Scientist: The target is a polymerase beta nucleotidyltransferase domain-containing protein from Brevundimonas: MRRAIALTRLRHLEPTLRGQGVDHLYLFGSVARDEARATSDVDVAFDVRPGASFDAFDQGRICLDLAEALGVSAVDFVERRTFSPRFAREVEPELLRVF

The starting binder is a nanobody, numbered sequentially rather than by an antibody scheme: QVQLVESGGGLVQAGGTLKLSCAASGSISSFYAMAWYRQAPGKQRELVASIKIDGNLDYADSVKGRFTISKDNAENTLYLRMNSLKPEDTAVYYCKAGEAGDGRFYEYWGQGTQVTVSS

Folding the sequences together gives this model.
């Protein structure tokens, strides 16, 4: 998936995702670098709004909703606070803010 | 459809230990997440602890350091080890599981097991 297409589709979801407790959304990985192949997963990171009622099952449902909205078989939908220190150093510079 | 059956509840004195089990009728290795919730009389059901497929754990602040969630994929069973139990932990404890299949996200609940902590 091209980076610009991913950003446009993800931005259209902002009101829905905010209503589900997502505070910030980011694109990373090969799609964010515009280096994705046709079979590449889409890597999405998020922040939860402080105080929101957001659990692992909300995350799982949104992960599937994102895959459908992007028209891809799989999305990696990961909370930024769970990044290991090493992973954070590698990924944070390439994060593209969606909203 | 996955069935979840909790066991291991009972009456225990404050300061005591219990280990809850949640047996699944199918494989749990592909579940996106499993969790324990609890509901005290007159209160809303609340998350106690969760474990995601990637190994990420989450705990309610009220149980951190006292409770440990774990699972055994070979036995298709989720566990909650509860140490240093308090009367405030008295509740019905529910097992929950979530899995993806055929473009849908399925959620399953157990029927619950009673935990009563006496002073």
């Amino acid at each position: 998936m091209r980076r610009a297409i991913a950003l446009t589709r993800l931005r259209h979801l902002e009101p829905t995702l905010r209503g589900q407790g997502v505070d910030h959304l980011y694109l990373f990985g090969s799609v964010a670098r515009d280096e994705a192949r046709a079979t590449s997963d889409v890597d999405v990171a998020f922040d939860v709004r402080p105080g929101a009622s957001f659990d692992a099952f909300d995350q799982g449902r949104i992960c599937l909703d994102l895959a459908e909205a992007l028209g891809v078989s799989a999305v990696d939908f990961v909370e930024r606070r769970t990044f290991s220190p090493r992973f954070a150093r590698e990924v944070e510079p390439e994060l593209l803010r969606v909203f | 459809q996955v069935q979840l059956v909790e066991s291991g509840g009972g009456l225990v004195q404050a300061g005591g230990t219990l280990k809850l089990s949640c047996a699944a009728s199918g494989s749990i290795s592909s579940f996106y997440a499993m969790a324990w919730y609890r509901q005290a009389p007159g209160k809303q059901r609340e998350l106690v602890a969760s474990i995601k497929i990637d190994g990420n754990l989450d705990y309610a602040d009220s149980v951190k350091g006292r409770f440990t969630i774990s699972k055994d994929n070979a036995e298709n069973t989720l566990y909650l080890r509860m140490n240093s139990l308090k009367p405030e932990d008295t509740a019905v404890y529910y097992c929950k599981a979530g899995e993806a299949g055929d473009g849908r996200f399925y959620e399953y609940w157990g029927q619950g097991t009673q935990v009563t902590v006496s002073s």

How does it sit?

Colleague: All structures and outcomes here are computed predictions, with no experimental test behind them. The nanobody lies against a target helix. Its Ala33, Ala35, Tyr37, Lys96 and Phe105 surround the target's Phe57, while Tyr32, Lys52 and Ala100 rest elsewhere along the helix. Tyr37 and Lys52 hydrogen-bond to the target's Asp55 and Gln59 respectively, and Glu107 forms a salt bridge with its Arg61.

Scientist: Take K96Y/F105L, in the binder's CDR3. Both original residues touch the target's Phe57, and Phe105 also covers Gly60, Arg61 and Leu64. Does this variant hold on more tightly?

Colleague: Seemingly not; its predicted grip is far looser, and no reliable pose emerges. Tyrosine may crowd Phe57, but the two substitutions can't be separated here.

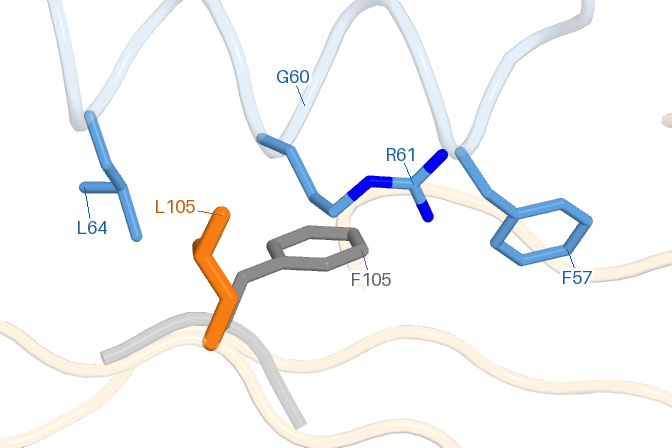
F105L overlaid on the earlier pose near Phe57, Gly60, Arg61 and Leu64, with the old side chain gray, the new one orange and target residues blue. The close-ups each come from a single predicted structure, whose polar contacts are dashed; some don't hold up in repeat predictions, and the text doesn't count them.

Scientist: Tyr32, in CDR1, lies against the target's Gln59 and Gly60. Could Y32W give a tighter hold?

Colleague: Yes, a tighter hold is predicted, making this the current lead. Tryptophan keeps those contacts and hydrogen-bonds to the backbone of the target's Ala56. A flat ring probably suits the surface at Gly60, where no side chain gets in the way.

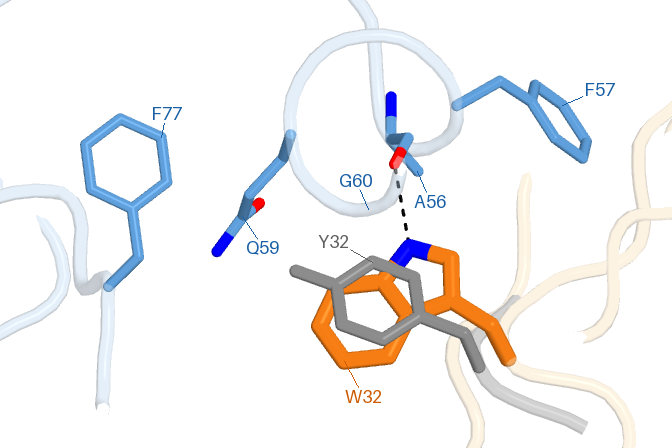
Y32W beside target residues Ala56, Gln59 and Gly60.

Scientist: Ala97, in CDR3, only grazes the target's Phe57. Does the A97V variant bind more tightly than the current lead?

Colleague: No, less tightly in the prediction. Valine still only grazes Phe57, so the contacts don't explain the loss.

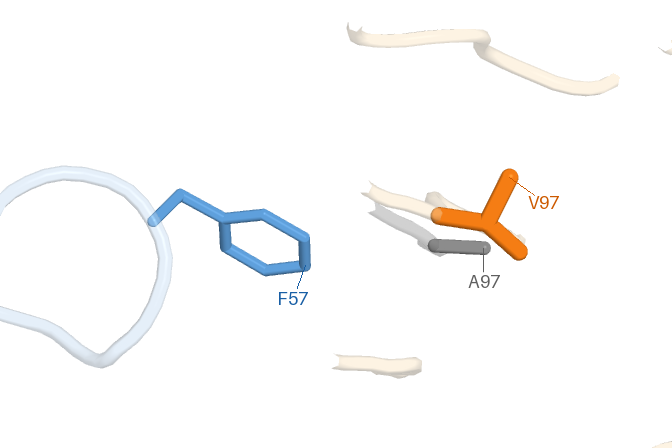
A97V near the target's Phe57.

Scientist: W32Y/F105L gives up the tryptophan, with its bond to the target's Ala56, and shrinks the residue covering Phe57, Gly60, Arg61 and Leu64. Does this variant hold on more tightly?

Colleague: Seemingly yes, and it becomes the current lead. Leu105 touches only Arg61, while Tyr32 takes over the patch Phe105 covered. The binder's Ile53 gains the target's Gln59 and Gly60, and Ala33 gains Ala56, though Tyr37 leaves Phe57, Ala100 leaves Leu64 and Lys52 loses its hydrogen bond. Leucine probably makes room for CDR1 and CDR2 to settle closer. This design is simply the start plus F105L, which points to K96Y as the earlier problem.

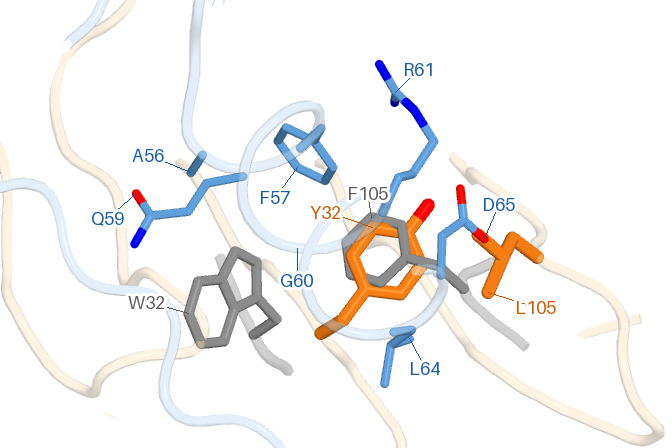
W32Y/F105L with target residues Phe57, Gly60, Arg61 and Leu64.

Scientist: Y32L/K52W/K96Y replaces that tyrosine, CDR2's Lys52 against the target's Ala56 and Gln59, and Lys96 against Phe57. Could it give a tighter hold?

Colleague: No, the predicted hold is far looser, with no dependable pose. Losing a ring and adding bulk in place of the lysines could each hurt, and K96Y is already suspect.

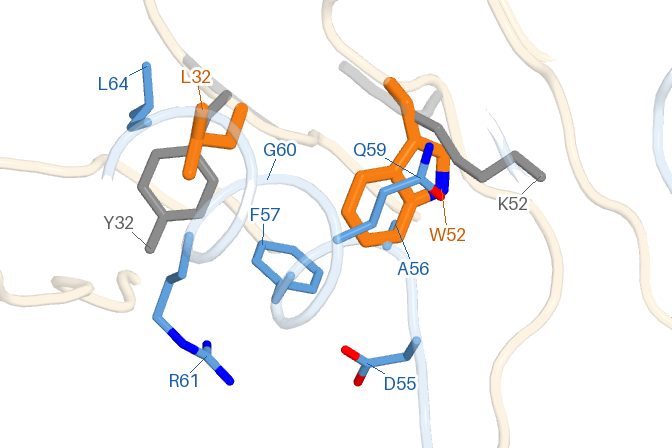
Y32L and K52W overlaid on the earlier pose near target residues Ala56, Phe57, Gln59 and Gly60.

Scientist: Asp54, in CDR2, hydrogen-bonds to the target's Gln59. Does the D54N variant bind more tightly than the current lead?

Colleague: No, far less tightly by prediction, and its placement becomes uncertain. Asparagine is about the same size and can also hydrogen-bond, so the carboxylate itself seems to matter, perhaps as a stronger acceptor or a support for the loop.

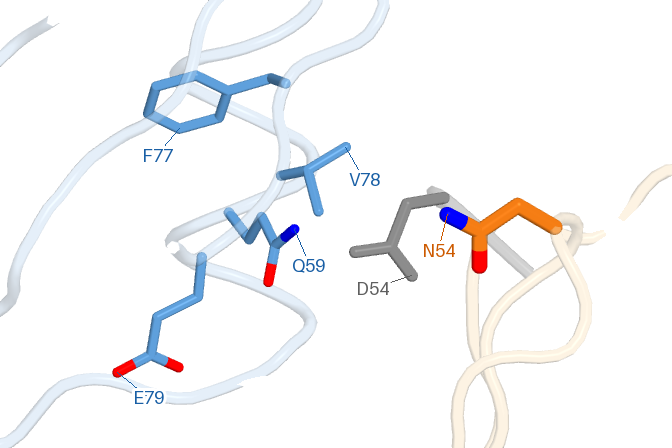
D54N near target residues Gln59, Phe77, Val78 and Glu79.

Scientist: In N56I/E99L/L105F, the binder's Asn56 starts out bonded to the target's Thr82, Glu99 has no lasting contact, and Leu105 touches Arg61. Does this variant hold on more tightly?

Colleague: Seemingly not; its modelled grip loosens. Neither Ile56 nor Leu99 keeps a steady contact. Phe105 reclaims its old patch, and the starting contacts of Tyr37 and Lys52 return, but Tyr32 loses the target's Phe57, Arg61 and Leu64. The rings may compete for that surface, though the lost Thr82 bond could also count.

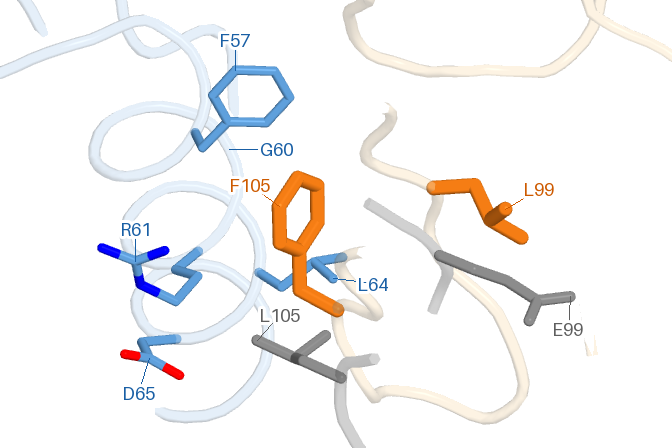
L105F and E99L with target residues Phe57, Gly60, Arg61 and Leu64.

Scientist: Ile53, in CDR2, nestles against the target's Gln59, Gly60, Cys63 and Leu64. Could I53V give a tighter hold?

Colleague: No, a looser hold is expected. Valine, one carbon smaller, keeps the other contacts but misses Leu64, suggesting that this hydrophobic patch needs isoleucine's reach.

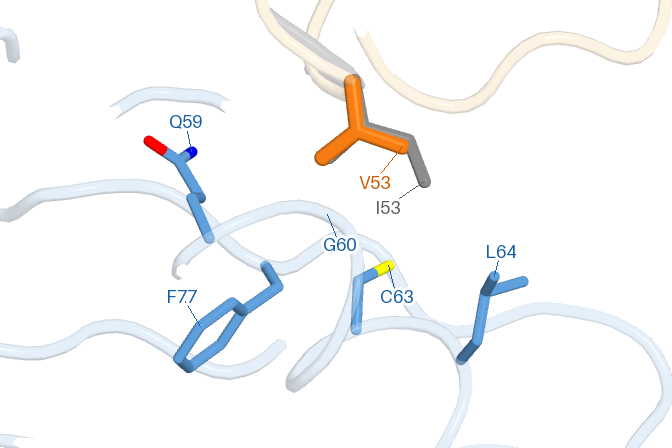
I53V against target residues Gln59, Gly60, Cys63 and Leu64.

Scientist: M34L/I53E changes that same isoleucine and CDR1's Met34, which only brushes the target's Phe57. Does it bind more tightly than the current lead?

Colleague: No, far less tightly in the model, which finds no convincing pose. A charge against the target's Cys63 and Leu64 is probably costly, although M34L could also disturb the nanobody's core.

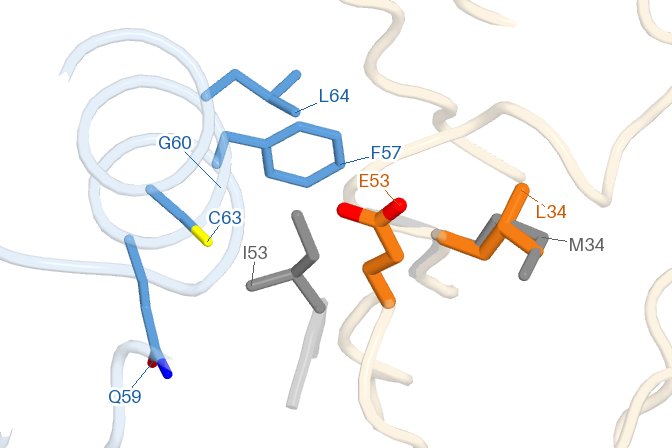
I53E and M34L overlaid on the earlier pose near target residues Phe57, Cys63 and Leu64.

Scientist: K52M/D54V/N56Q is all in CDR2. Lys52 touches the target's Ala56 and Gln59, Asp54 bonds to Gln59, and Asn56 to Thr82. Does this variant hold on more tightly?

Colleague: Seemingly not; its computed grip is far looser and the pose shifts. Met52 keeps the lysine's contacts, Val54 just brushes the target's Asp76, and Gln56 bonds to Gln59 while touching Thr82. The binder's Asp58 gains a salt bridge to the target's Arg81, but Ile53 comes away from Gln59, Gly60 and Cys63. The new polar contacts apparently can't repay that lost packing.

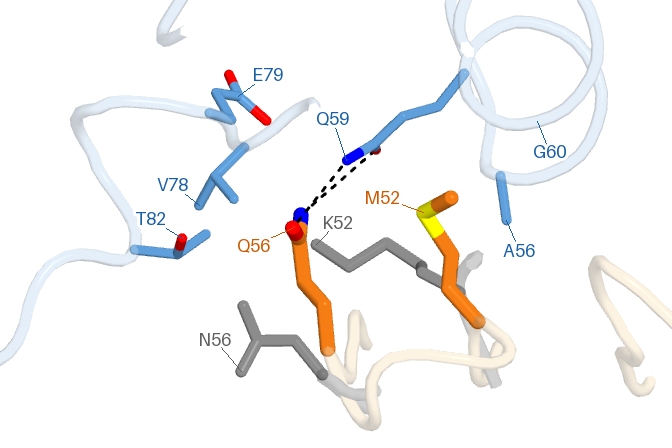
K52M and N56Q with target residues Ala56, Gln59 and Thr82.

Scientist: K52E/I53L reverses the charge beside the target's Ala56 and Gln59 and reshapes the residue reaching Cys63 and Leu64. Could it give a tighter hold?

Colleague: No, a far looser one is predicted, without a trustworthy pose. Glutamate may be repelled by the target's nearby acidic residues, or leucine's branching may fit poorly.

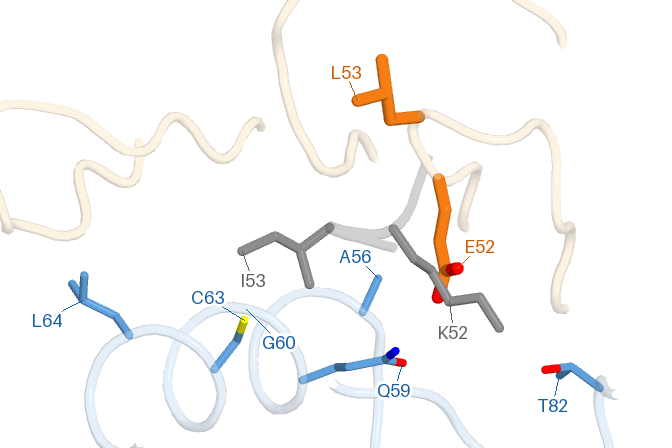
K52E/I53L near target residues Ala56, Gln59, Cys63 and Leu64.

Scientist: K96V/L105D alters the binder's contacts with the target's Phe57 and Arg61, respectively. Does it bind more tightly than the current lead?

Colleague: No, it is predicted to bind far less tightly, with no settled pose. Aspartate might pair with Arg61, but the target's Asp58 and Asp65 are close by. Valine also lacks lysine's long carbon chain to lay against Phe57. Either could be responsible.

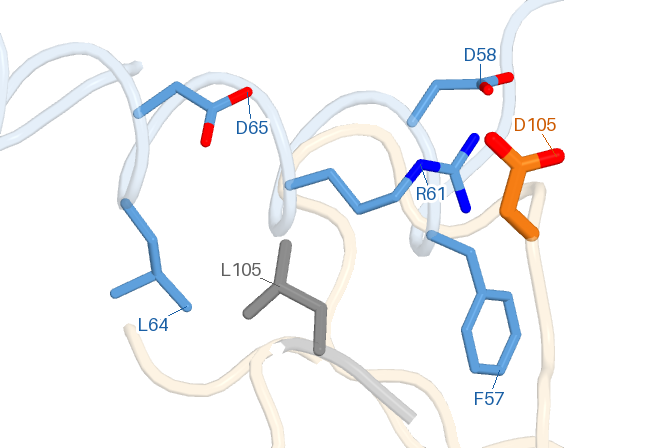
L105D overlaid on the earlier pose near target residues Asp58, Arg61 and Asp65.

Scientist: Consider S50A/E107R. CDR2's Ser50 hardly touches the target's Ala56, while CDR3's Glu107 rests on Phe57 and pairs with Arg61. Does this variant hold on more tightly?

Colleague: Seemingly not; the predicted grip is far weaker and the pose unresolved. Swapping a salt bridge for facing positive charges is the likelier cause, though S50A isn't cleared.

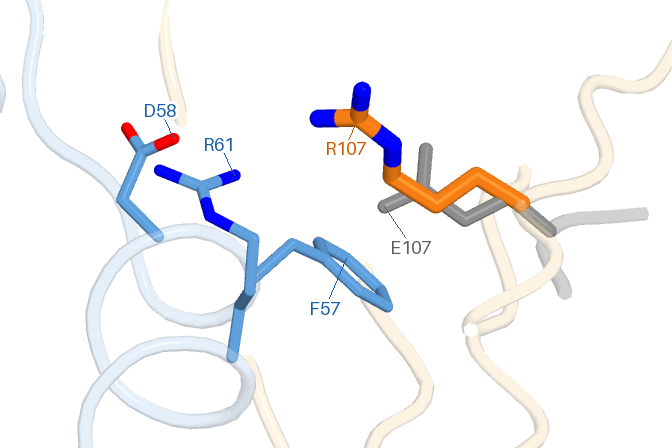
E107R near target residues Phe57, Asp58 and Arg61.

Scientist: Y32V/A35D changes CDR1, where both residues touch the target's Phe57 and Tyr32 also spans Gly60, Arg61 and Leu64. Could it give a tighter hold?

Colleague: No, the expected hold is far looser, and no credible pose appears. Valine probably can't cover the tyrosine's patch, and aspartate would put a charge against a nonpolar ring.

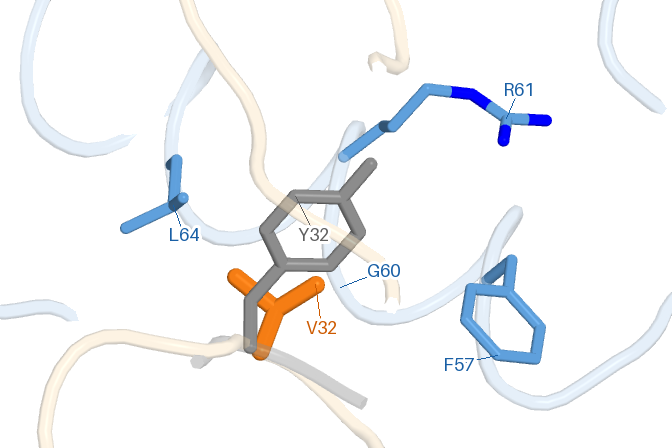
Y32V overlaid on the earlier pose near target residues Phe57, Gly60, Arg61 and Leu64.

Scientist: With N56I/A97V/L105Y, the outgoing residues are Asn56, bonded to the target's Thr82, Ala97, grazing Phe57, and Leu105, on Arg61. Does it bind more tightly than the current lead?

Colleague: Yes, more tightly by prediction, so it becomes the current lead with all three substitutions. Tyr105 lies along the target's Arg61, Leu64 and Asp65, hydrogen-bonding to the backbone of Arg61 and Asp65 and to the Asp65 side chain. Ile56 only brushes the target's Val78 and Thr82, and Val97 still grazes Phe57. Tyrosine is the likeliest contributor, perhaps anchoring its ring clear of Tyr32's patch, but no design isolates it.

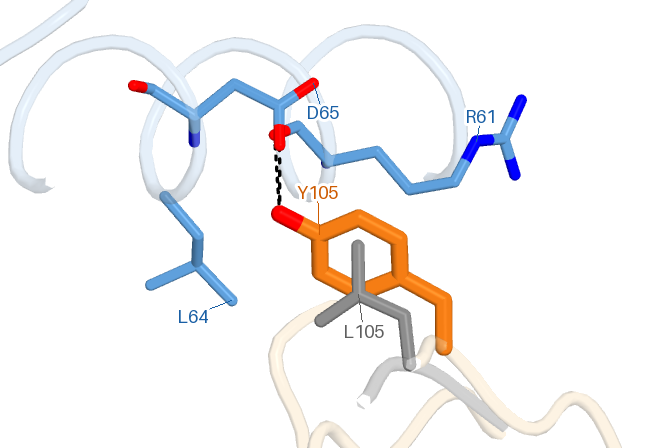
L105Y against target residues Arg61, Leu64 and Asp65.

Scientist: G98S/Y105F/E107K changes CDR3's Gly98, which skims the target's Phe57, along with that tyrosine bonded to Arg61 and Asp65 and the glutamate paired with Arg61. Does this variant hold on more tightly?

Colleague: Seemingly not; its modelled grip is far looser, with no reliable pose. Phenylalanine lacks the hydroxyl, lysine may repel Arg61, and serine could constrain the loop. Their shares are unknown.

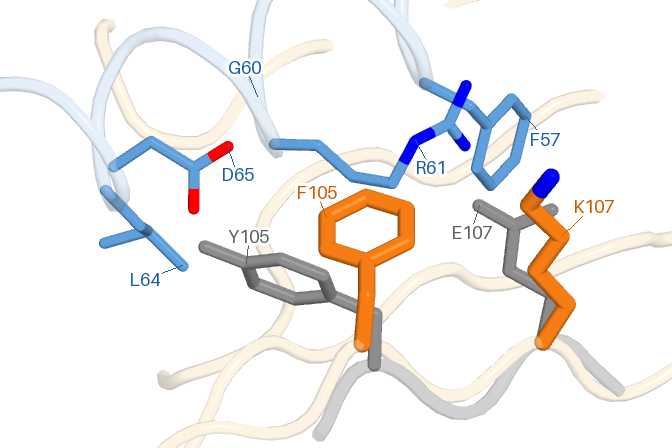
Y105F and E107K overlaid on the earlier pose near target residues Phe57, Arg61 and Asp65.

Scientist: In A33V/I53H/D54L, Ala33 starts against the target's Ala56 and Phe57, Ile53 against Gln59, Gly60, Cys63 and Leu64, and Asp54 bonded to Gln59. Could it give a tighter hold?

Colleague: No, a far looser hold is predicted. Val33 keeps alanine's contacts, but His53 retains only Cys63, Leu54 merely brushes the target's Val75 and Asp76, and Tyr105 loses its bond to the Asp65 backbone. Weakened CDR2 anchoring is a plausible reason, consistent with the single substitutions there.

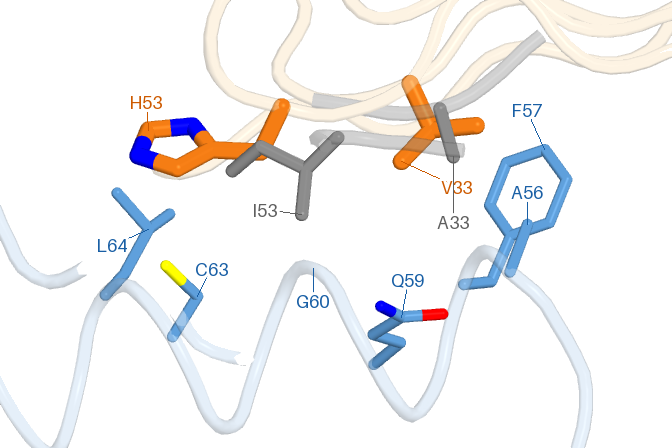
I53H and A33V with target residues Ala56, Phe57, Cys63 and Leu64.

Scientist: Which design comes out best overall?

Colleague: The one differing from the start by N56I/A97V/F105Y. It is predicted to bind far better than the start, with a confidently modelled interface: QVQLVESGGGLVQAGGTLKLSCAASGSISSFYAMAWYRQAPGKQRELVASIKIDGILDYADSVKGRFTISKDNAENTLYLRMNSLKPEDTAVYYCKVGEAGDGRYYEYWGQGTQVTVSS

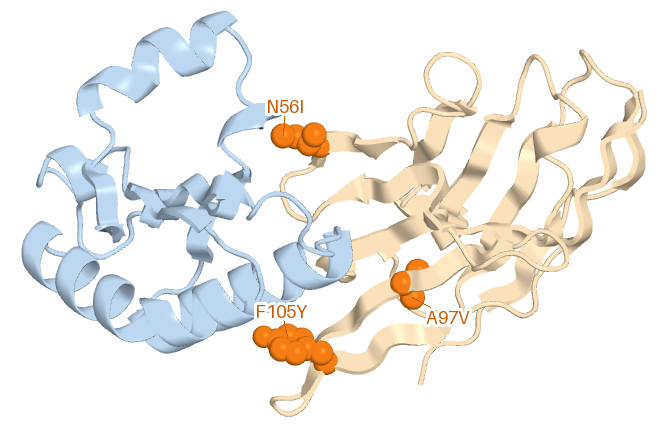
The final complex, with the target pale blue, the binder pale orange and the side chains at N56I/A97V/F105Y as orange spheres.

Scientist: What does this target want from a binder?

Colleague: The predictions favor close coverage of its helix from Ala56 to Asp65. That means an aromatic ring at binder position 32, Ile53 reaching the target's Cys63 and Leu64, and Asp54 bonding to Gln59. They favor tyrosine at 105 for packing and hydrogen bonds around the target's Arg61 and Asp65, with Glu107 pairing with Arg61. The binder's small Ala33 and Ala35 and long Lys96 surround the target's Phe57, and Lys52 rests on Ala56, though the evidence for keeping these comes from combined substitutions. Ile56 and Val97 have no demonstrated benefit of their own.

The predictions argue against shortening Ile53 or neutralizing Asp54. Less directly, they discourage tyrosine at 96, a positive charge at 107, acids against the hydrophobic patches, and a phenylalanine at 105 competing with Tyr32.